Nanobody replacements against a HicA family toxin

The surface this nanobody covers runs from the end of one helix, across a loop and the edge of a strand, to a helix near the target's C-terminus. It mixes exposed backbone with hydrophobic and acidic side chains. The target is a HicA family toxin from a type II toxin-antitoxin system of Eubacteriales.

Target sequence: MISSYSDLDRVCKALGLEKKPVKKGHIWKGFANGKYVWIVVHHNNDGRNIPTGTFRQYVRKLGFNNPEEYFNFLKNL

Starting nanobody: QVQLQESGGGLVQPGGSLRLSCAASGSISSYNTMGWYRQPPGKQREWVATILRSGSTVYADSVKGRFAISRDNAKNTVYLQMNDLKPEDTAVYYCNANKPSEGSWGQGTQVTVSS

Predicted starting complex, target first:
């Protein structure tokens, strides 16, 4: 299964992270799933798929055990 | 910062049930997520379940269909109903609550599943 940066935005919003605009996109920050999160989303990634290695890093940062748990969370939003 | 206190842990046989409670020192209605984590012996802490402010719930694959997270805003309490317990569920269970400016953890409650 593949995640887009717009899927990531939906997940971060649902987790209640704060969205902060920056020059080249936005930052998601705050506490989620027991972890402090700081994720930068560049505007040139809008609508694109997240590379697998980068995606697995985001999954761990957001406090999910694995990508399947992330997708299950996303599916239930 | 809200204080969280877990209770309801104990020793139970395989196939048994326990209900964990997480009592908060203040209102939980403003937190965006509340969740349960566990730390098995000799392993890292791992996510178990999350309840969103909306009431939606999400579970780790290892507990789906066996565990149920819920909350009672009037009692400022989050629950984890654990059914069909297995030896691999043995862990210290921690509650947490999150909003952008604050992440709070409880002290943990021991669950031991053993014959």
């Amino acid at each position: 299964m593949i995640s887009s940066y717009s899927d990531l935005d939906r997940v971060c919003k649902a987790l209640g992270l704060e969205k902060k605009p920056v020059k080249k996109g936005h930052i998601w920050k705050g506490f989620a799933n027991g972890k402090y999160v700081w994720i930068v989303v560049h505007h040139n990634n809008d609508g694109r798929n997240i590379p697998t290695g980068t995606f697995r890093q985001y999954v761990r940062k957001l406090g999910f055990n694995n990508p399947e748990e992330y997708f299950n969370f996303l599916k239930n939003l | 910062q809200v204080q969280l206190q877990e209770s309801g842990g104990g020793l139970v046989q395989p196939g048994g049930s326990l209900r964990l409670s997480c009592a908060a020192s203040g209102s939980i209605s403003s937190y965006n997520t509340m969740g349960w984590y566990r730390q098995p012996p000799g392993k890292q802490r791992e996510w178990v379940a999350t309840i969103l402010r909306s009431g939606s719930t999400v579970y780790a694959d290892s507990v789906k269909g066996r565990f149920a997270i819920s909350r009672d805003n009037a009692k400022n309490t989050v629950y984890l109903q654990m059914n069909d317990l297995k030896p691999e569920d043995t862990a210290v269970y921690y509650c947490n609550a999150n909003k952008p400016s604050e992440g709070s953890w409880g002290q943990g409650t021991q669950v031991t599943v053993s014959s």

Every structure here is predicted, and every binding outcome is computed from those structures rather than measured. Numbering is sequential along each chain, not by an antibody scheme.

At the start, the binder's CDR1 lies against target Leu15 and Gly16, and CDR2 reaches target Asn33 and Phe73. CDR3 covers target Glu18, Phe31 and Ala32, while the framework meets target Asn33, Gly34 and Glu69. All replacements are in the binder. Each mutant is made from and compared with the template, the best design up to that point.

Glu102Gly: predicted binding deteriorates versus the template. This CDR3 position only grazes target Phe31 with either residue, and binder Asp61 gains a hydrogen bond to target Asn72. The contacts do not explain the loss, though glycine may loosen the loop.

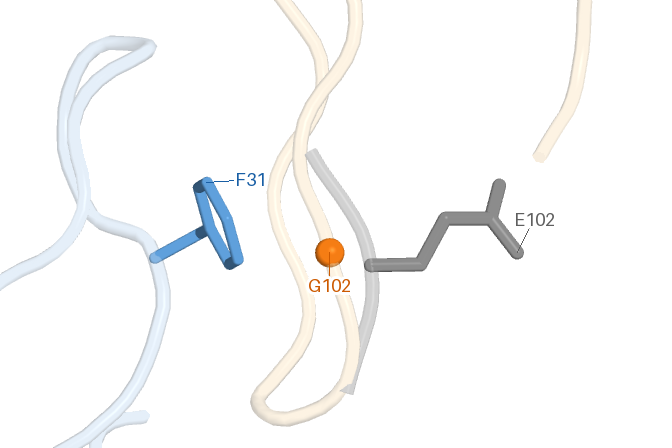
Glu102Gly near target Phe31, with the old side chain in gray, the new one in orange and the target in blue. In every panel, a dashed line is a polar contact in that particular model; only those that persist from model to model count as bonds in the text.

Predicted binding to the target under Pro100Phe is preserved. Both residues rest against target Glu18 from CDR3, and binder Leu52 picks up a contact with target Ala14. The position appears to have room for an aromatic ring but no particular use for it, and the template keeps proline.

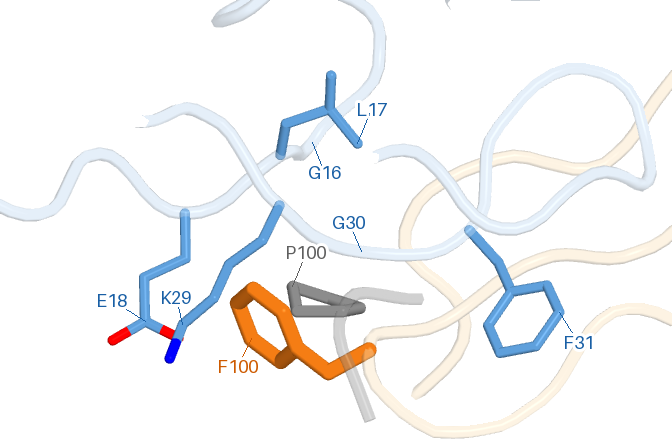
Pro100Phe with target Gly16, Leu17, Glu18, Lys29, Gly30 and Phe31.

The model suggests that Asn98Lys with Lys99Phe leaves affinity far lower than before. In the template's CDR3, Asn98 sits against target Phe31 and Ala32, while Lys99 just brushes that phenylalanine. The mutant has no reliable placement on the target. A long, charged lysine may fit poorly at 98, but the two replacements cannot be separated here.

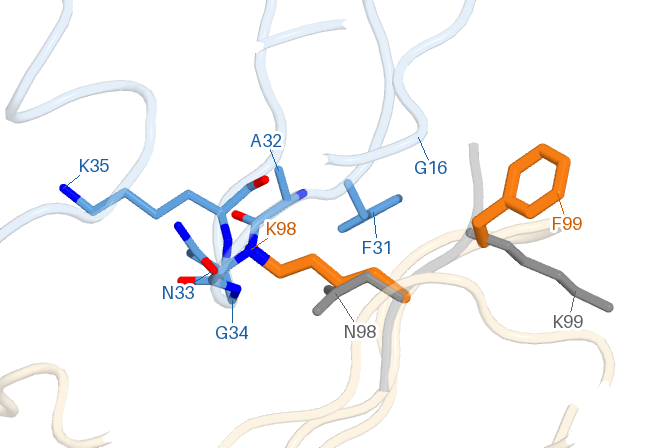
Asn98Lys and Lys99Phe laid onto the template's pose, with target Gly16 and Phe31 through Lys35.

Thr33Phe: predicted binding falls sharply. The small CDR1 threonine fits against target Leu15, whereas the phenylalanine mutant yields no trustworthy complex. A ring could suit a leucine partner chemically, so the likelier problem is lack of space.

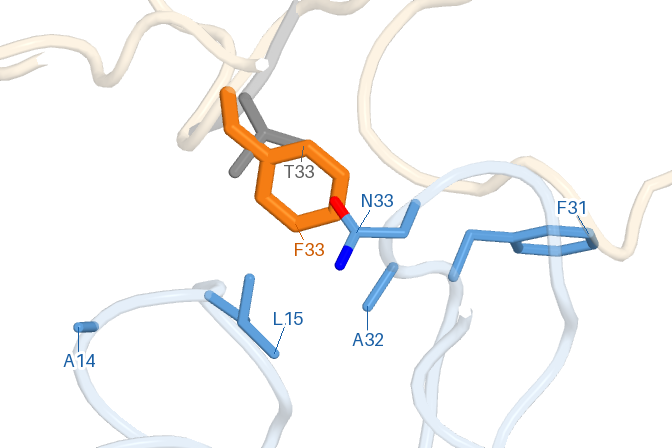
Thr33Phe laid onto the template's pose, with target Ala14, Leu15, Phe31, Ala32 and Asn33.

Modelled binding under Lys99Gly is severely impaired. The lysine makes only glancing contact with target Phe31, yet without it the binder's position becomes uncertain. So little contact cannot account for the drop. The residue may instead help CDR3 hold its shape.

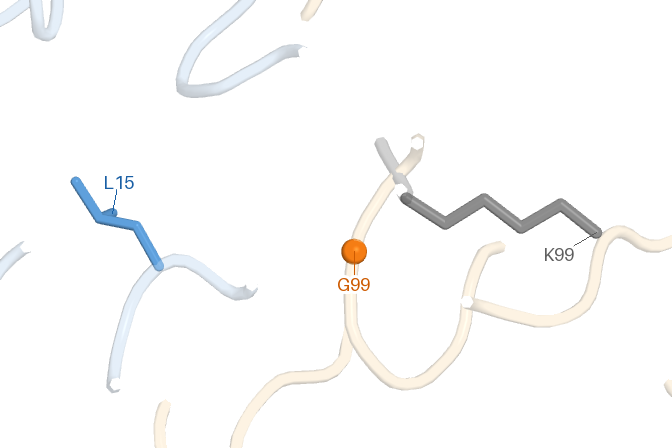
Lys99Gly with target Leu15.

The model suggests that Thr50Leu with Tyr59Thr leaves affinity higher than before, and this mutant becomes the template. In CDR2, position 50 trades a hydrogen bond to target Asn33 for packing against target Phe73, a natural partner for leucine. Position 59 stays peripheral, its faint contact moving from target Asn72 to Asn76. Binder Leu52 also gains contact with target Ala14, and binder Asp61 with target Lys75. This mutant alone cannot say which replacement is responsible.

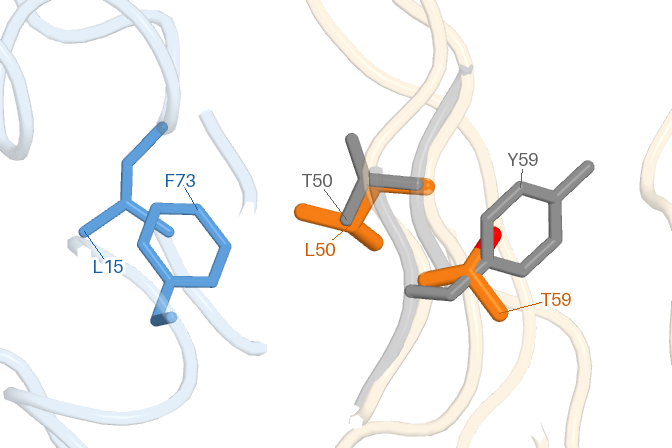
Thr50Leu and Tyr59Thr with target Leu15 and Phe73, the old binder laid onto the new pose.

Asn98Val: predicted binding weakens. In this template the asparagine lies against target Phe31 and Ala32 and hydrogen bonds to the backbone of target Gly34. Valine keeps only the Phe31 contact, although binder Thr33 gains a hydrogen bond to the backbone of target Ala14. A branched, nonpolar side chain seems a poorer match for this loop than a small amide.

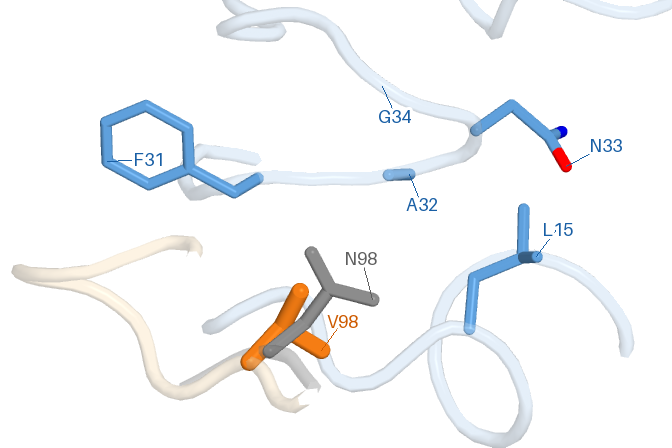
Asn98Val with target Leu15 and Phe31 through Gly34.

Computed binding under Asn32Thr is essentially unchanged. The CDR1 asparagine both touches target Gly16 and hydrogen bonds to its backbone, while threonine retains only the packing. That hydrogen bond therefore looks dispensable. The template keeps asparagine.

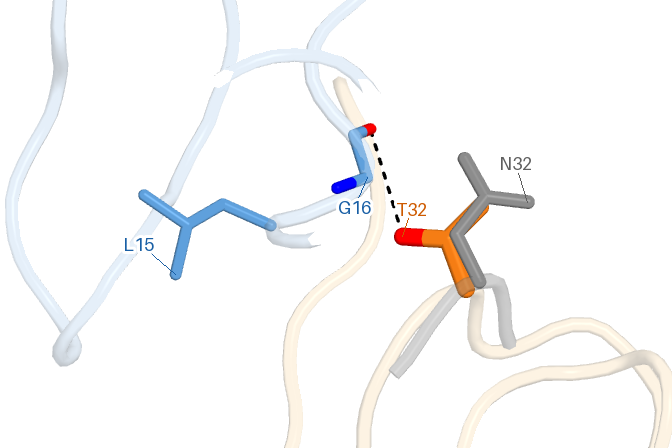
Asn32Thr with target Leu15 and Gly16.

The model suggests that Ser101Arg raises affinity, and the arginine is carried forward. Both residues only skim target Phe31 from CDR3, and the mutant loses the contacts of binder Leu50 with target Phe73 and binder Val58 with target Leu77. These changes do not explain the gain. A positive charge near target Glu18 may help, though no salt bridge is seen at this stage.

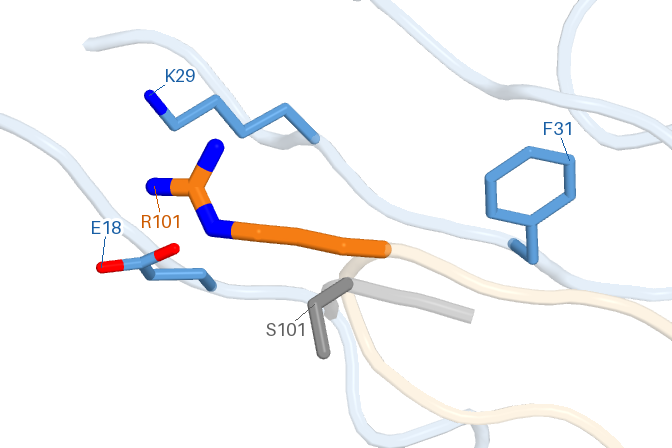
Ser101Arg with target Glu18, Lys29 and Phe31.

Val58Pro: predicted binding deteriorates. Valine lies on target Phe73 and Asn76, and proline keeps both while adding Leu77. Binder Leu50 regains target Phe73, but framework Trp47 loses target Phe64. Proline may constrain the CDR2 backbone in a way that costs more than the extra packing returns.

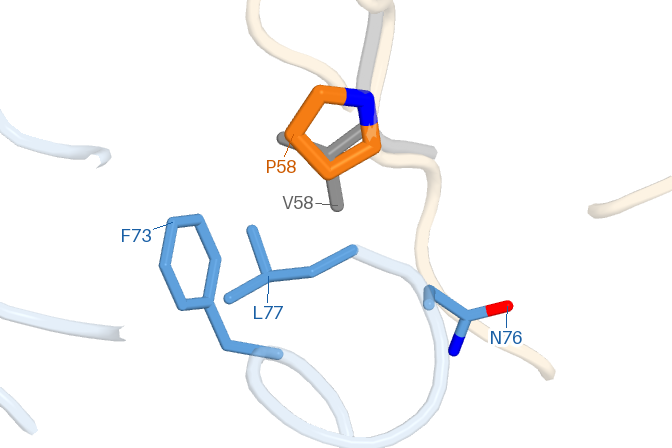
Val58Pro with target Phe73, Asn76 and Leu77.

Predicted binding under Thr33Tyr is badly impaired. Tyrosine keeps threonine's contact with target Leu15, adds target Ala32 and hydrogen bonds to the backbone of target Asn33. Binder Leu50 also meets target Phe73, and the backbone of binder Thr59 bonds to target Asn76. Despite these additions, the result matches that for phenylalanine, suggesting that an aromatic ring is too bulky here.

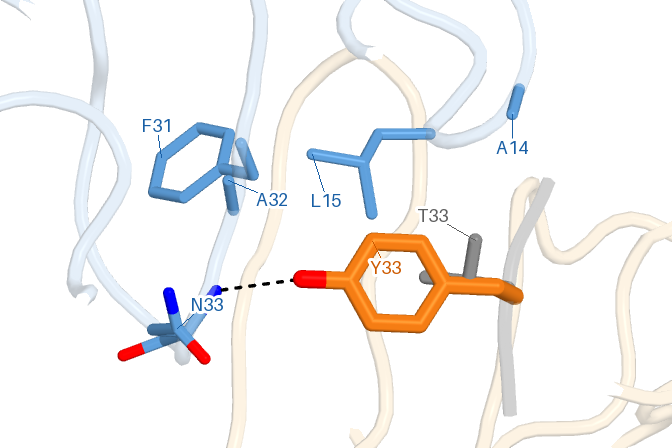
Thr33Tyr with target Ala14, Leu15, Phe31, Ala32 and Asn33.

The model suggests that Leu52Phe leaves affinity lower than before. The CDR2 leucine touches target Ala14, and phenylalanine extends to target Leu77 as well. Binder Leu50 and Pro100 gain contacts with target Phe73 and Glu18, respectively. No lost contact explains the result, but a rigid ring may fit between the two helices less well than leucine.

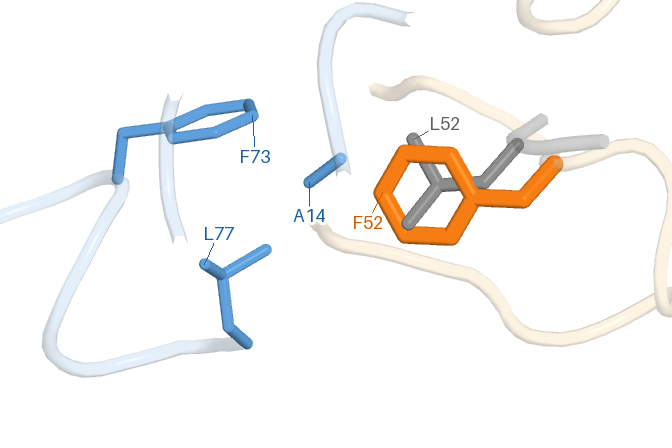
Leu52Phe with target Ala14, Phe73 and Leu77.

Thr59Tyr: predicted binding drops steeply with the starting residue restored. Threonine hardly reaches target Asn76, whereas tyrosine bonds to it through the binder's backbone. Binder Leu50 gains target Phe73, and binder Trp47 loses target Phe64. The large side chain may disturb how the neighboring framework seats. This suggests that Tyr59Thr contributes to the earlier paired gain, though it does not reveal the share of Thr50Leu.

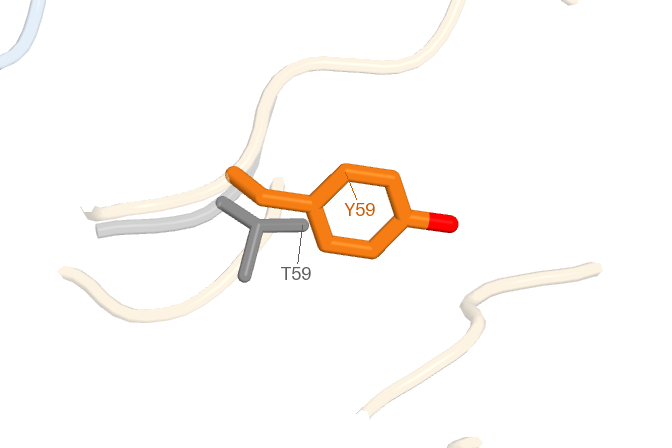
Thr59Tyr, with no target residue close enough to be drawn.

Modelled binding under Leu50Tyr with Pro100Glu is impaired. Where leucine only grazes target Phe73, tyrosine packs against it and hydrogen bonds to target Asn33. The backbone of binder Thr59 also bonds to target Asn76. Position 100 remains in slight contact with target Gly30 and Phe31, and now Tyr36. Crowding at 50 or an acid near target Glu18 could each be the cause.

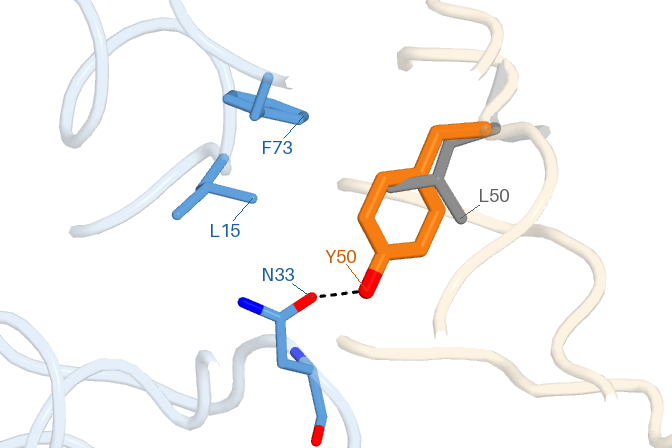
Leu50Tyr with target Leu15, Asn33 and Phe73.

The model suggests that Thr57Ser with Asn96Lys leaves affinity much lower than before. In the template, Thr57 in CDR2 lightly touches target Asn76, and Asn96 at the base of CDR3 lightly touches target Gly34. The mutant cannot be placed with confidence. Lysine is the more drastic change in size and charge, but the pair alone does not settle the cause.

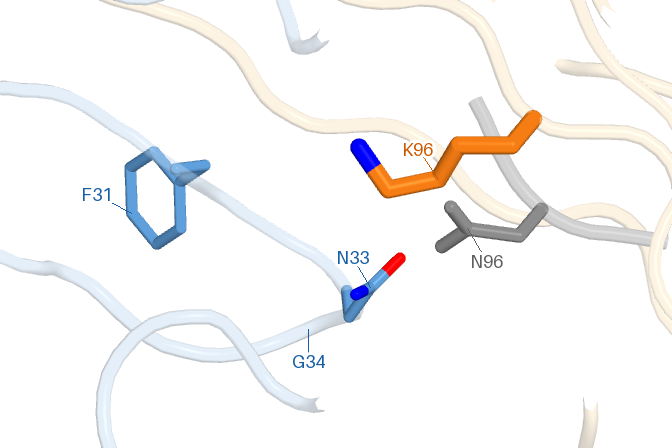
Asn96Lys with target Phe31, Asn33 and Gly34.

Asn98Phe: predicted binding deteriorates greatly. The asparagine's fit against target Phe31 and Ala32 gives way to a complex with no dependable arrangement. As with valine, the amide is lost, and the much larger ring probably also crowds the target loop.

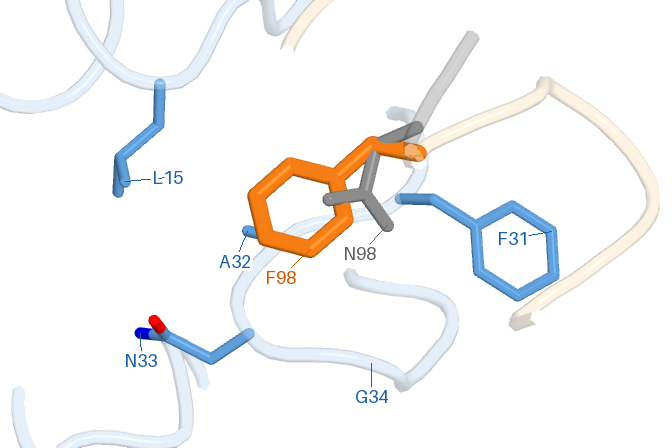
Asn98Phe with target Leu15 and Phe31 through Gly34.

Computed binding under Leu52Tyr is strongly impaired. Tyrosine touches target Ala14 just as leucine does, and binder Leu50 and Pro100 again pick up target Phe73 and Glu18. The contacts offer no explanation. Both aromatics do worse than leucine here, and the larger loss with tyrosine may reflect a hydroxyl in hydrophobic surroundings.

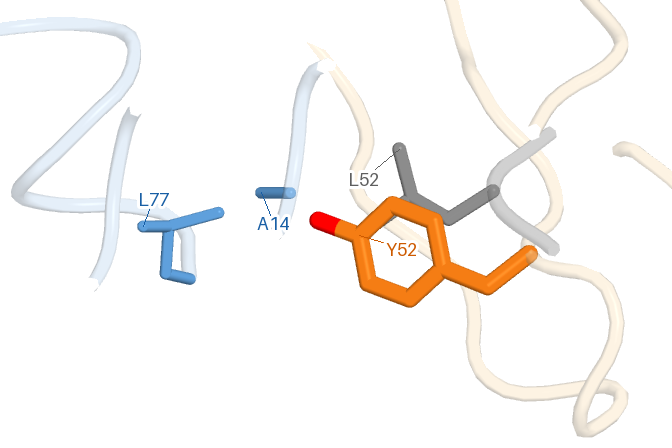
Leu52Tyr with target Ala14 and Leu77.

The model suggests that Thr57Ser alone leaves affinity higher than before, and it joins the template. Serine gives up threonine's faint contact with target Asn76 and has no consistent partner, but the binder shifts on the target. Binder Thr33 now hydrogen bonds to the backbone of target Asn33, binder Trp47 bonds to the same residue, and binder Tyr37 rests on target Gly34. Tyr37 loses a hydrogen bond to target Asn33, while binder Gln44 and Arg45 let go of target Asn65. The benefit appears to come indirectly from this reseating. It also points to Asn96Lys as the damaging member of the earlier pair.

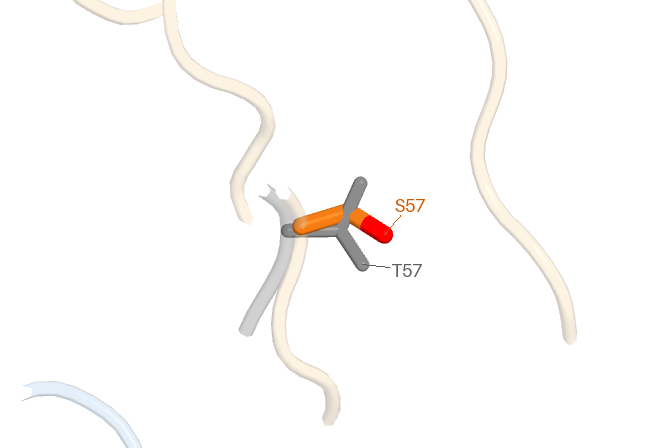
Thr57Ser with the old binder laid onto the new pose and no target residue close enough to be drawn.

Leu50Tyr with Asn98Tyr: predicted binding falls far below the template's. After the shift, Leu50 nestles against target Asn33, Phe64 and Phe73, while Asn98 still lies on target Phe31 and Ala32. With two tyrosines, no convincing complex forms in the model. The result for phenylalanine makes the ring at 98 a likely cause, but crowding at 50 may contribute.

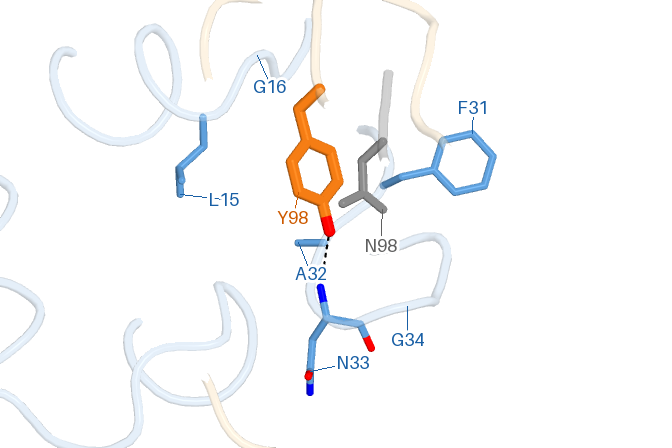
Asn98Tyr with target Leu15, Gly16 and Phe31 through Gly34.

The best design overall carries Thr50Leu, Thr57Ser, Tyr59Thr and Ser101Arg. Its interface is confidently modelled, and its predicted binding is far better than that of the starting nanobody.

Final nanobody: QVQLQESGGGLVQPGGSLRLSCAASGSISSYNTMGWYRQPPGKQREWVALILRSGSSVTADSVKGRFAISRDNAKNTVYLQMNDLKPEDTAVYYCNANKPREGSWGQGTQVTVSS

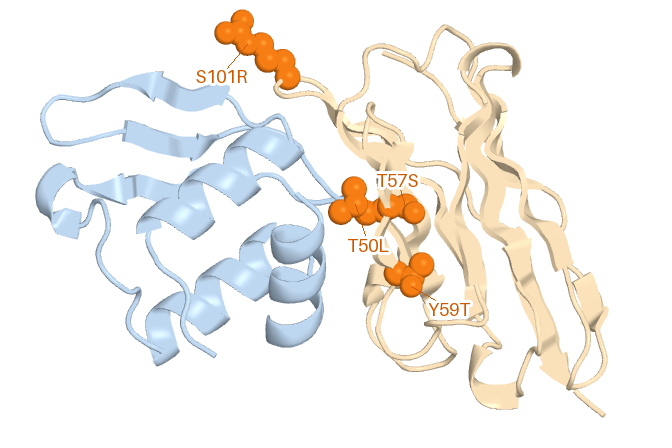
The final complex, with the target in pale blue, the binder in pale orange and the side chains that differ from the start as orange spheres.

The predictions favor compact side chains facing the target loop from Phe31 to Gly34. In the final design, binder Thr33 touches target Leu15 and bonds to the backbone of target Asn33, binder Asn96 bonds to the backbone of target Gly34, and binder Asn98 covers target Phe31 and Ala32. Framework Tyr37, Trp47 and Trp105 also meet this loop, with Trp47 extending to target Gly63 through Asn65 and Glu69, although none of them is tested by replacement.

Around target Phe73, the predictions favor aliphatic residues at binder positions 50, 52 and 58, supported by small Ser57 and Thr59. In CDR3 they favor arginine at 101, which forms a salt bridge with target Glu18 in the final model. Binder positions 32 and 100 tolerate at least threonine and phenylalanine, respectively.

The modelled results argue against aromatic rings at binder positions 33, 52 and 98, tyrosine at 59, valine at 98, proline at 58, glycine at 99 or 102, and probably lysine at 96. Tyrosine at 50 fares poorly too, but only ever in combination. On this surface, a close fit with modest side chains is predicted to do better than added bulk, even when the bulk brings new contacts.